The target is a thioesterase from Pseudonocardiales.

Target sequence: MARFVAHVPLRWTDQDAYRHVNHARAVTLLEEARIDLVFERARTSGAGTFATGLLVAGLEVQYKRQIPYRAEPLRVEMWVRDVRAASFTIGYEMHDGPDGSDPVAVTARTHMALFDLEANRPRRLSAEERAFLGEWGESS

Starting minibinder: MKEKLIKKVRKLRKNIKKWLDNEDDDELFAEVIDSYNEVRDFALDNRDELEAYIDDKGGVVVMIPNFEDEEDGKKYELVIKVDKKGILTWAIVS

Folding the sequences together gives this model.
Amino acid sequence: MARFVAHVPLRWTDQDAYRHVNHARAVTLLEEARIDLVFERARTSGAGTFATGLLVAGLEVQYKRQIPYRAEPLRVEMWVRDVRAASFTIGYEMHDGPDGSDPVAVTARTHMALFDLEANRPRRLSAEERAFLGEWGESS
Amino acid sequence: MKEKLIKKVRKLRKNIKKWLDNEDDDELFAEVIDSYNEVRDFALDNRDELEAYIDDKGGVVVMIPNFEDEEDGKKYELVIKVDKKGILTWAIVS
């Protein structure tokens, strides 16, 4: 199955006093990866309406190992599942390094809710948005 | 102060679960939005007392250790982030 791959740079300021990526920074790095998928790639793929409103309804993160600072960006693999009328879930694997062979250091998932900013209401996925999400879906 | 924020996060989580069981219900979604805004606003309004961390992009970050997830009984670090655009992200991290 196709996973979307983002490469997210670390900044010197991302580490704590022990020179590791802290929990709050991991949340931000996952957010940067998500933006690549649901805003940048979606926009160029005809699903630009995600920009009209998405909410993160929840994020669950599991550290498997510490991530030391490195100059290379971190590889983040993302996939989509549980697509519903007005929501979907993104799964994540963040590697301790830029390559697929680097160990997975963080796993996560976000629950995304579609929102119409102007109407202040939930909205349904469009056909274009569903097609885009299907491109990155888990096959099982 | 932290306990008040935890209570608001638990309300938000509960509202999200109710809405996911009936996504067509606009009133349930309004409760999600209201509780989402309550968490965001509380974190911003009380950031000094919550000992918030300000990240390099100006986002407000609150970290609360030993948050018990009522679903599995396990303890996590609760991370609450509000970016400069006002977008709330909340996470349980193990």
């Amino acid at each position: 199955m196709a996973r979307f791959v983002a490469h997210v740079p670390l900044r010197w300021t991302d580490q704590d006093a022990y020179r590791h990526v802290n929990h709050a920074r991991a949340v931000t790095l996952l957010e940067e990866a998500r933006i690549d998928l649901v805003f940048e790639r979606a926009r160029t793929s005809g699903a630009g309406t995600f920009a009209t409103g998405l909410l993160v309804a929840g994020l669950e993160v599991q550290y498997k190992r510490q991530i030391p600072y490195r100059a290379e960006p971190l590889r983040v693999e993302m996939w989509v599942r549980d697509v519903r009328a007005a929501s979907f879930t993104i799964g994540y694997e963040m590697h301790d390094g830029p390559d697929g062979s680097d160990p997975v250091a963080v796993t996560a998932r976000t629950h995304m809710a579609l929102f119409d900013l102007e109407a202040n209401r939930p909205r349904r996925l469009s056909a274009e948005e569903r097609a885009f999400l299907g491109e990155w879906g888990e096959s099982s | 102060m932290k306990e008040k924020l935890i209570k608001k996060v638990r309300k938000l989580r509960k509202n999200i679960k109710k809405w996911l069981d009936n996504e067509d219900d606009d009133e349930l979604f309004a409760e999600v939005i209201d509780s989402y805004n309550e968490v965001r606003d509380f974190a911003l309004d009380n950031r000094d007392e919550l000992e918030a961390y300000i990240d390099d992009k100006g986002g407000v970050v609150v970290m609360i250790p030993n948050f018990e997830d009522e679903e599995d009984g396990k303890k996590y670090e609760l991370v609450i982030k509000v970016d400069k655009k006002g977008i709330l992200t909340w996470a349980i991290v193990s």

All structures and binding outcomes here come from computation, and none has been measured in an experiment.

Should we worry that E23Q/V79S might harm binding? Yes, binding is predicted to worsen relative to the starting design, our first reference. The binder's loop residue Glu23 forms a salt bridge with the target's Arg84. Neutral glutamine loses it, although hydrogen bonds to the target's Ala86 and Ser87 survive. On the binder's third strand, Ser79 gives up most of valine's packing against the target's His23, Ala24 and Val27. Either loss could matter.

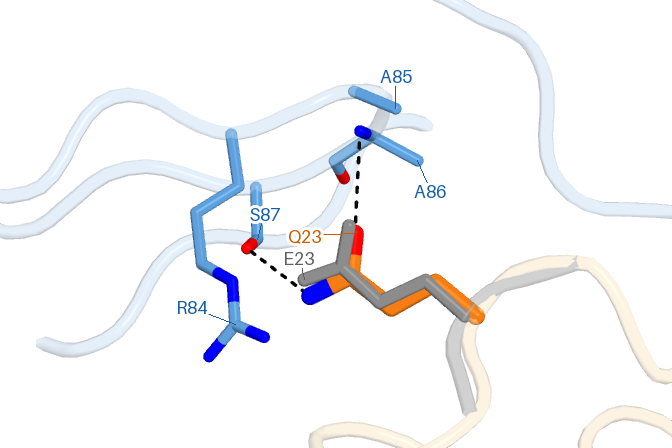
E23Q beside the target's Arg84, Ala86 and Ser87, with the old side chain gray, the new one orange and target residues blue. Throughout, dashed lines are the polar contacts of just the one model drawn; a bond that most other predictions lack is treated as absent in the text.

Does F29M/K81E weaken or strengthen the binder's grip? The prediction is that it weakens it. Phe29, on the binder's second helix, lies against the target's Phe115, Arg121 and Pro122, and methionine drops the Arg121 contact. On the third strand, Lys81 hydrogen-bonds to the target's Thr28 and pairs with its Glu31. Glutamate instead puts like charges together, which probably adds to the cost.

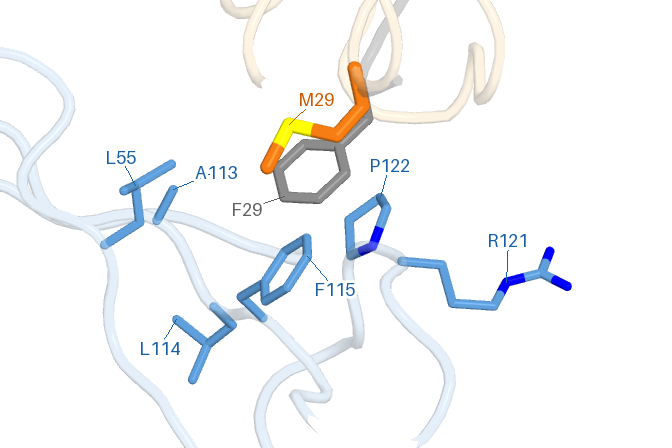
F29M near the target's Phe115, Arg121 and Pro122.

Does W19Y/A91V leave binding intact? No, predicted binding is greatly impaired, and the binder can no longer be placed reliably. In the reference, Trp19 on the binder's first helix covers the target's Ala86, Ser87 and Ala113, while Ala91 on the fourth strand touches the target's Leu59. A smaller ring might cover less and valine might crowd the strand, but there are no trustworthy new contacts to check.

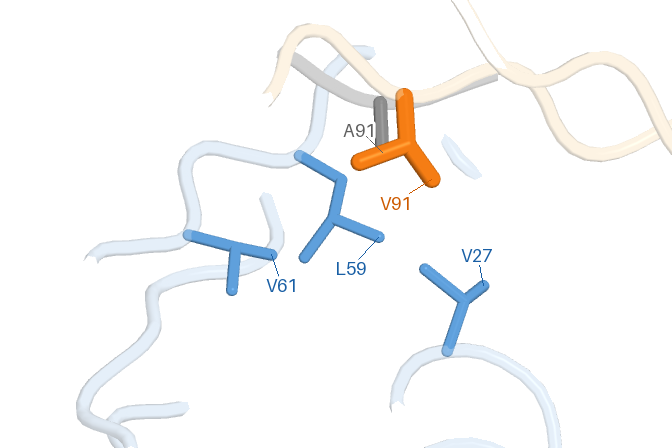
A91V with the target's Val27, Leu59 and Val61.

Does Y53M/E77D improve binding? No, it is predicted to be roughly neutral, so the reference stays. Neither tyrosine nor methionine at binder position 53 touches the target consistently. Asp77 keeps the hydrogen bond that the binder's Glu77 makes to the target's His23, suggesting that either acid can serve.

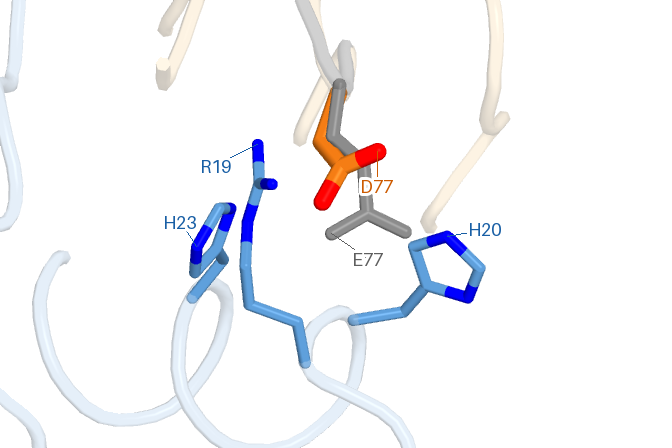
E77D near the target's Arg19, His20 and His23.

True or false: with F29V/T89F, the binder holds on less well than the reference. True, according to the prediction. The binder's Val29 reaches only Pro122 of the target patch that phenylalanine covered. On the fourth strand, Phe89 packs against the target's Glu31 and Val56, which threonine only grazed, but the binder's Val79 slips off the target's His23 and Val27. The added ring apparently cannot offset the losses.

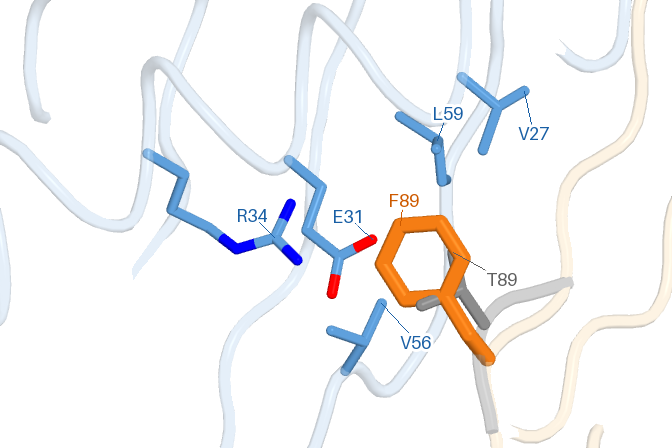
T89F among the target's Val27, Glu31, Arg34, Val56 and Leu59.

Is I16V/L20F cause for concern? No, it is expected to enhance binding, and this design becomes the reference. Both positions lie on the binder's first helix. Val16 touches the target's Ala57 just as isoleucine did. Phe20 keeps leucine's backbone hydrogen bond to the target's Arg84 and adds packing against its Ala57 and His111. The ring plausibly fills unused space, though neither mutation is tested alone.

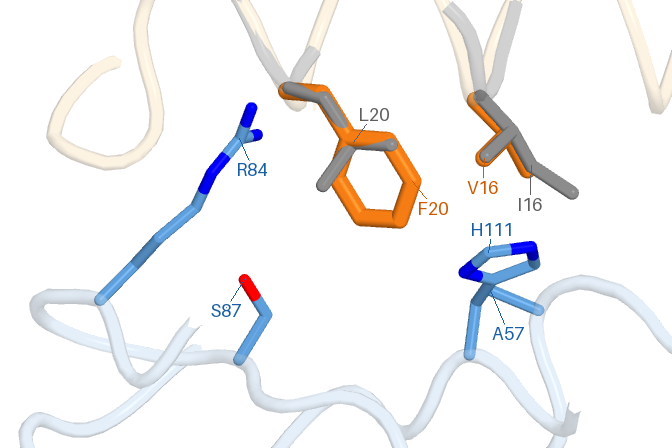
L20F and I16V with the target's Ala57, Arg84, Ser87 and His111.

Does F29M/A91M loosen or tighten the grip? It is predicted to loosen it drastically, leaving no dependable binding arrangement. The binder's Met29 was compatible with docking earlier, which casts suspicion on Met91. A long side chain may not fit where the binder's alanine sits against the target's Leu59.

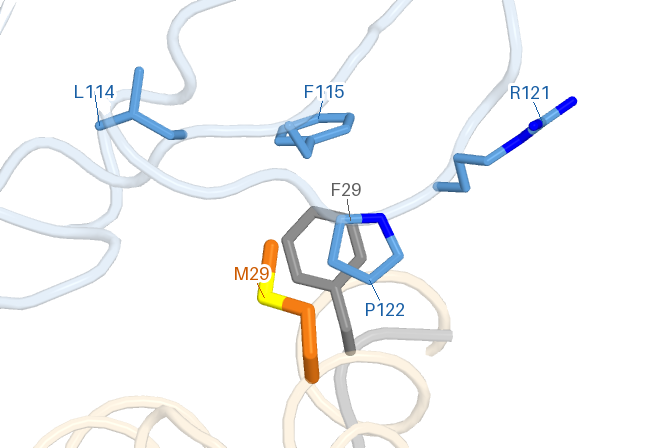
F29M beside the target's Phe115, Arg121 and Pro122.

Does binding survive D56A/A91E unharmed? No, it is predicted to suffer badly, and the binder's placement becomes uncertain. Alanine cannot make the side-chain hydrogen bond from the binder's loop residue Asp56 to the target's Thr13. Glu91 brings bulk and charge to the snug site by the target's Leu59, where burying an acid would probably be costly.

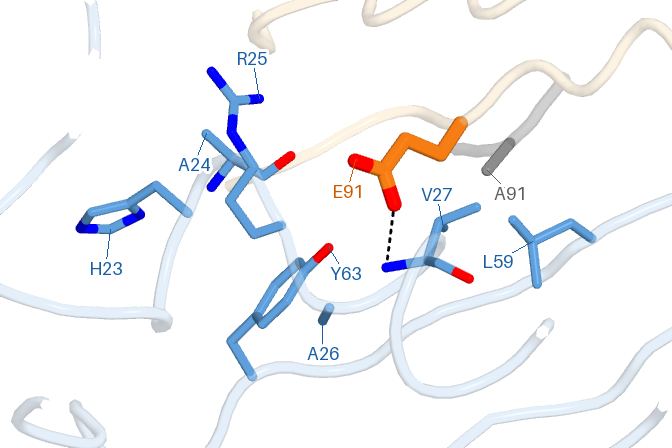
A91E near the target's His23, Val27, Leu59 and Tyr63.

Does D55S/V93D make a stronger binder? No, predicted binding is far worse, with no reliable model of the complex. The binder's Asp55 only brushes the target's Thr28, whereas Val93, on the fourth strand, packs against the target's His23 and Val61. Putting a charge into that largely nonpolar contact seems the likelier problem.

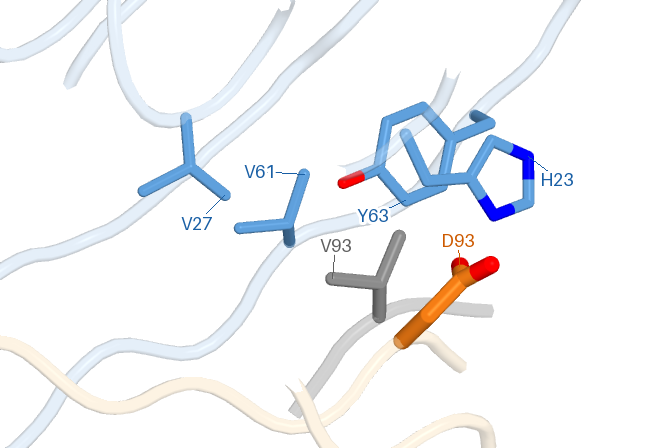
V93D among the target's His23, Val27, Val61 and Tyr63.

True or false: A91V/S94L binds less well than the reference. True, predicted binding falls. The binder's Val91 reaches the target's Val27 and Val61 as well as Leu59, so valine can dock here. However, the binder's Val79 loses its hold on the target's His23 and Val27, perhaps because it is nudged away. At the binder's tip, Leu94 packs on the target's Val61 and Gln62 and keeps the backbone hydrogen bond to Val61, but loses the one to Tyr63.

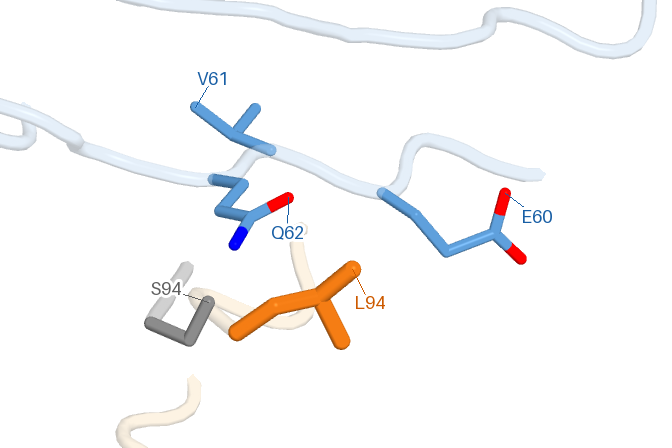
S94L beside the target's Glu60, Val61 and Gln62.

Should F29Y/D56L worry us? Yes, weaker binding is predicted. The binder's Tyr29 covers the same target residues as phenylalanine, but Leu56 merely rests against the target's Thr13, where aspartate made a hydrogen bond. The salt bridge from the binder's Glu23 to the target's Arg84 also disappears. These polar losses may outweigh some added packing elsewhere.

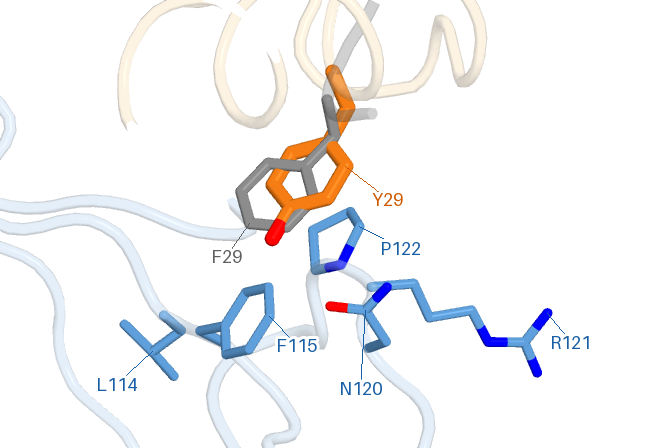
F29Y with the target's Phe115, Arg121 and Pro122.

Which way does W19V/F20S move the grip? The prediction points to a weaker one. The binder's Val19 has no consistent contact where tryptophan covered the target's Ala86, Ala113 and Pro122. Ser20 retains the backbone hydrogen bond to the target's Arg84 but leaves its Ala57 and His111 behind. Small side chains seem unable to reach this surface from the first helix.

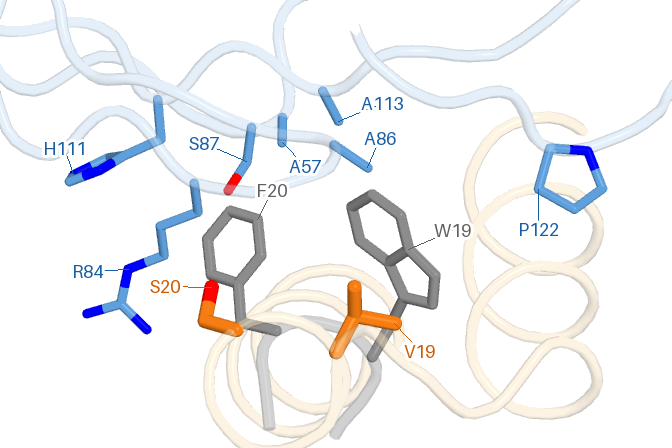
F20S and W19V with the target's Ala57, Arg84, Ala86, His111, Ala113 and Pro122.

Does I33K/A91L preserve binding? No, predicted binding drops sharply, and no convincing complex emerges. Ile33, on the binder's second helix, only skims the target's Asn120 in the reference, while Ala91 sits against the target's Leu59. Lysine may contribute, but every design that enlarges binder position 91 has fared worse, which suggests limited room.

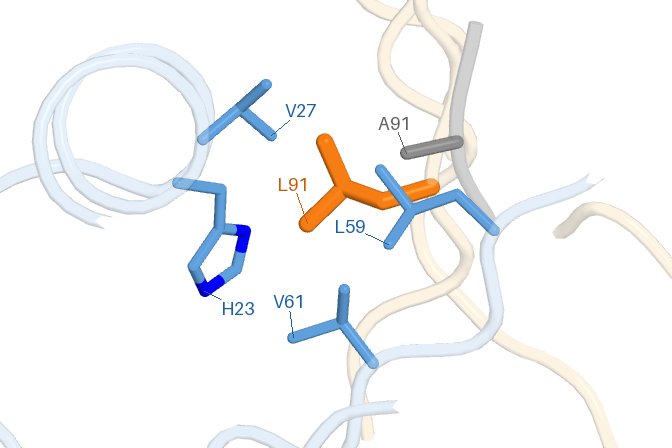
A91L among the target's His23, Val27, Leu59 and Val61.

Does K81L/W90P improve binding? Yes, the prediction improves, and this becomes the reference. The binder's Leu81 trades lysine's polar bonds to the target's Thr28 and Glu31 for packing on its Val27. On the fourth strand, Pro90 gives up tryptophan's contact with the target's Ala57 and Gly58, rests on Val56 and gains a backbone hydrogen bond to Leu59.

Proline has no amide hydrogen to donate, but its carbonyl can accept a bond, and its rigidity may help align the strands. The binder's Asp55 also gains a hydrogen bond to the target's Thr28. The credit belongs to the pair of mutations.

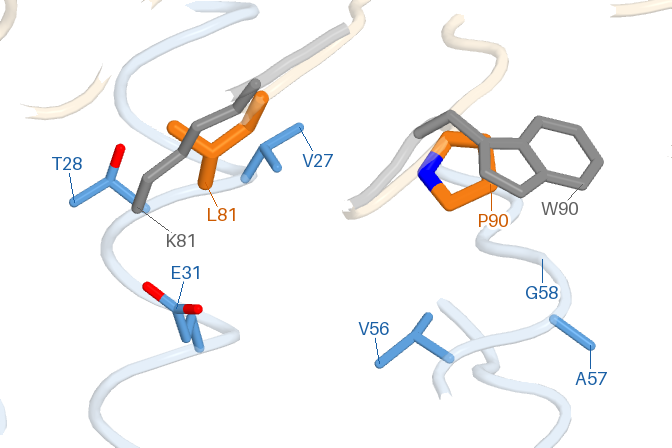
W90P and K81L with the target's Val27, Thr28, Glu31, Val56, Ala57 and Gly58.

True or false: I33M/K57N falls short of the reference. False, it is predicted to bind better and takes over as the reference. The binder's loop residue Lys57 formed a salt bridge with the target's Glu32 but sat near its positively charged Arg11. Neutral asparagine hydrogen-bonds to both, probably relieving repulsion. Meanwhile the binder's Met33 packs on the target's Leu55, where isoleucine leaned on Phe115, and this may help too.

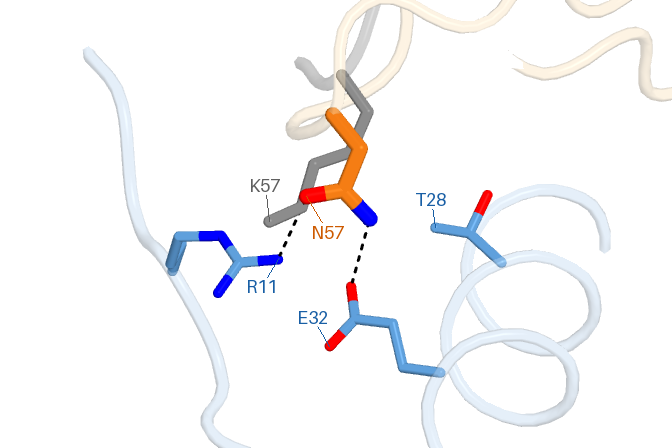
K57N with the target's Arg11, Thr28 and Glu32.

Is there reason to worry about E23K/S94L? Yes, binding is predicted to worsen greatly. The binder's Lys23 abandons glutamate's bonds to the target's Arg84, Ala86 and Ser87, and only grazes Arg124. The binder's Asp24 picks up hydrogen bonds to that target loop, apparently without compensating. Leu94 keeps the binder's backbone pairing with the target's Val61 and Tyr63, so the charge reversal is the stronger suspect.

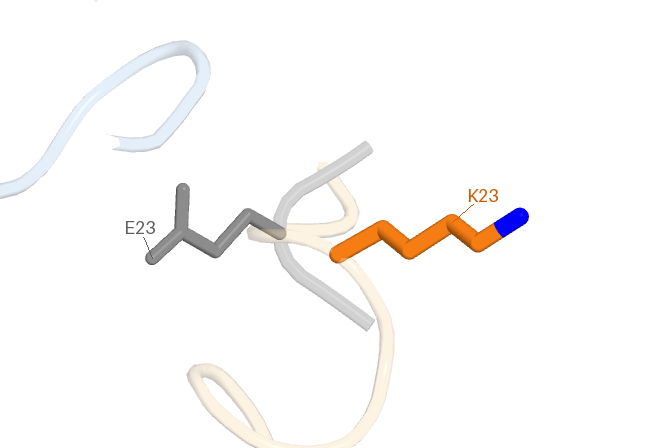
E23K, with the old binder laid onto the new pose and no target residue close enough to be drawn.

Does E23R/N57S weaken or strengthen the hold? The prediction is a much weaker hold. The binder's Arg23 finds a salt bridge with the target's Asp82, but faces the like-charged Arg84 and loses the hydrogen bonds to Ala86 and Ser87. The binder's Ser57 still bonds to the target's Glu32, though no longer to Arg11. Both replacements appear to suit their surroundings less well.

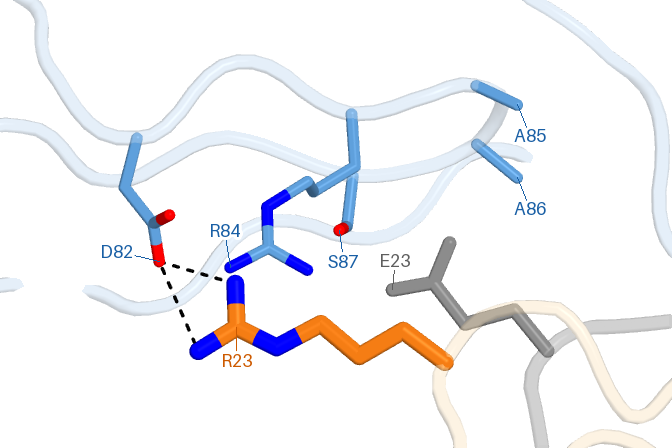
E23R near the target's Asp82, Arg84, Ala86 and Ser87.

Does D56L/V79M leave binding intact? No, predicted binding is severely impaired. In this reference, the binder's Asp56 forms a salt bridge with the target's Arg25 and packs on Arg11, whereas leucine touches only the target's Thr13. The binder's Met79 keeps the target's Ala24 and Val27 but loses His23. Nearby contacts also go, suggesting that the binder's sheet sits less snugly.

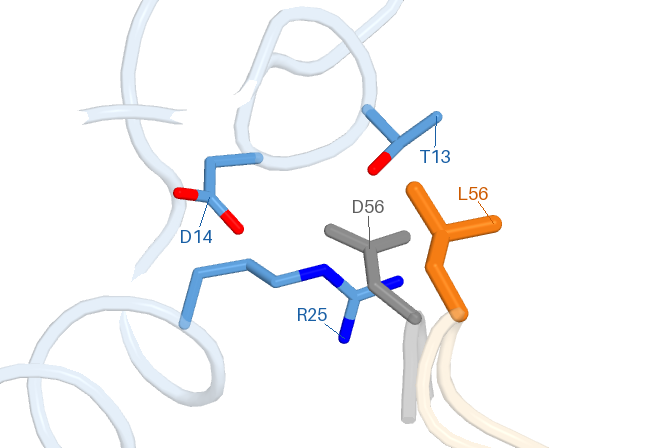
D56L near the target's Thr13, Asp14 and Arg25, with the old binder laid onto the new pose.

Does L81N/L88V improve binding? No, it is predicted to make binding worse. The binder's Asn81 hydrogen-bonds to the target's Thr28 but sacrifices leucine's packing on Val27 and Glu31. Binder position 88 hardly touches the target's Val56 with either side chain, so the loss at 81 is the more visible explanation.

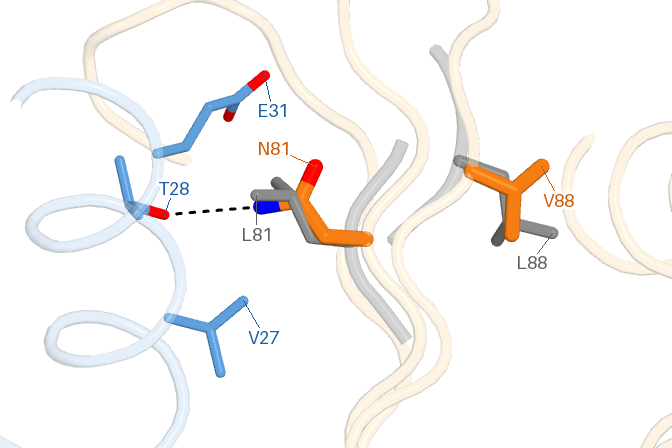
L81N and L88V with the target's Val27, Thr28 and Glu31.

The best design overall carries I16V/L20F/I33M/K57N/K81L/W90P. It is predicted to bind far better than the start, with a confidently modelled interface.

Final sequence: MKEKLIKKVRKLRKNVKKWFDNEDDDELFAEVMDSYNEVRDFALDNRDELEAYIDDNGGVVVMIPNFEDEEDGKKYELVILVDKKGILTPAIVS

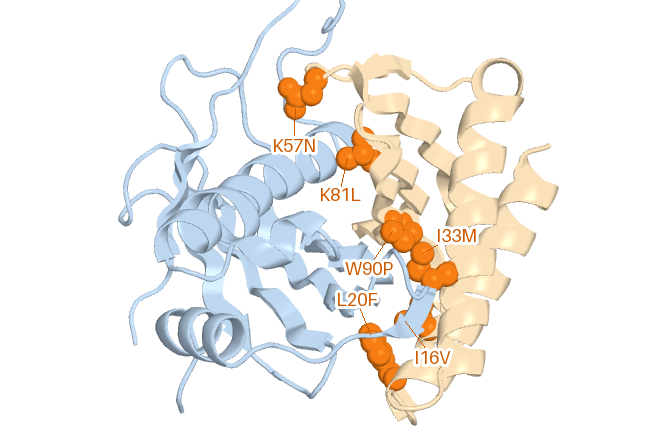
The final complex, with the target pale blue, the binder pale orange and side chains that differ from the start as orange spheres.

The predictions favor a binder whose fourth strand pairs backbone to backbone with the target's Leu59, Val61 and Tyr63, with proline at binder position 90, a small alanine at 91 and nonpolar valine at 93. The binder's Val79 and Leu81 supply nonpolar packing on the target helix around Val27. Large rings are favored at binder positions 19, 20 and 29, covering the target's Ala113, His111 and Phe115 respectively.

Among polar contacts, the predictions favor the binder's Glu23 against the target's Arg84, Asp56 near the target's Arg25, neutral Asn57 between the target's Arg11 and Glu32, and either acid at 77 beside the target's His23. They argue against a positive charge at binder position 23, acids at 81, 91 or 93, bulk at 91 and shrinking the aromatic side chains. Since the mutations all come in pairs, these preferences for single positions remain inferences.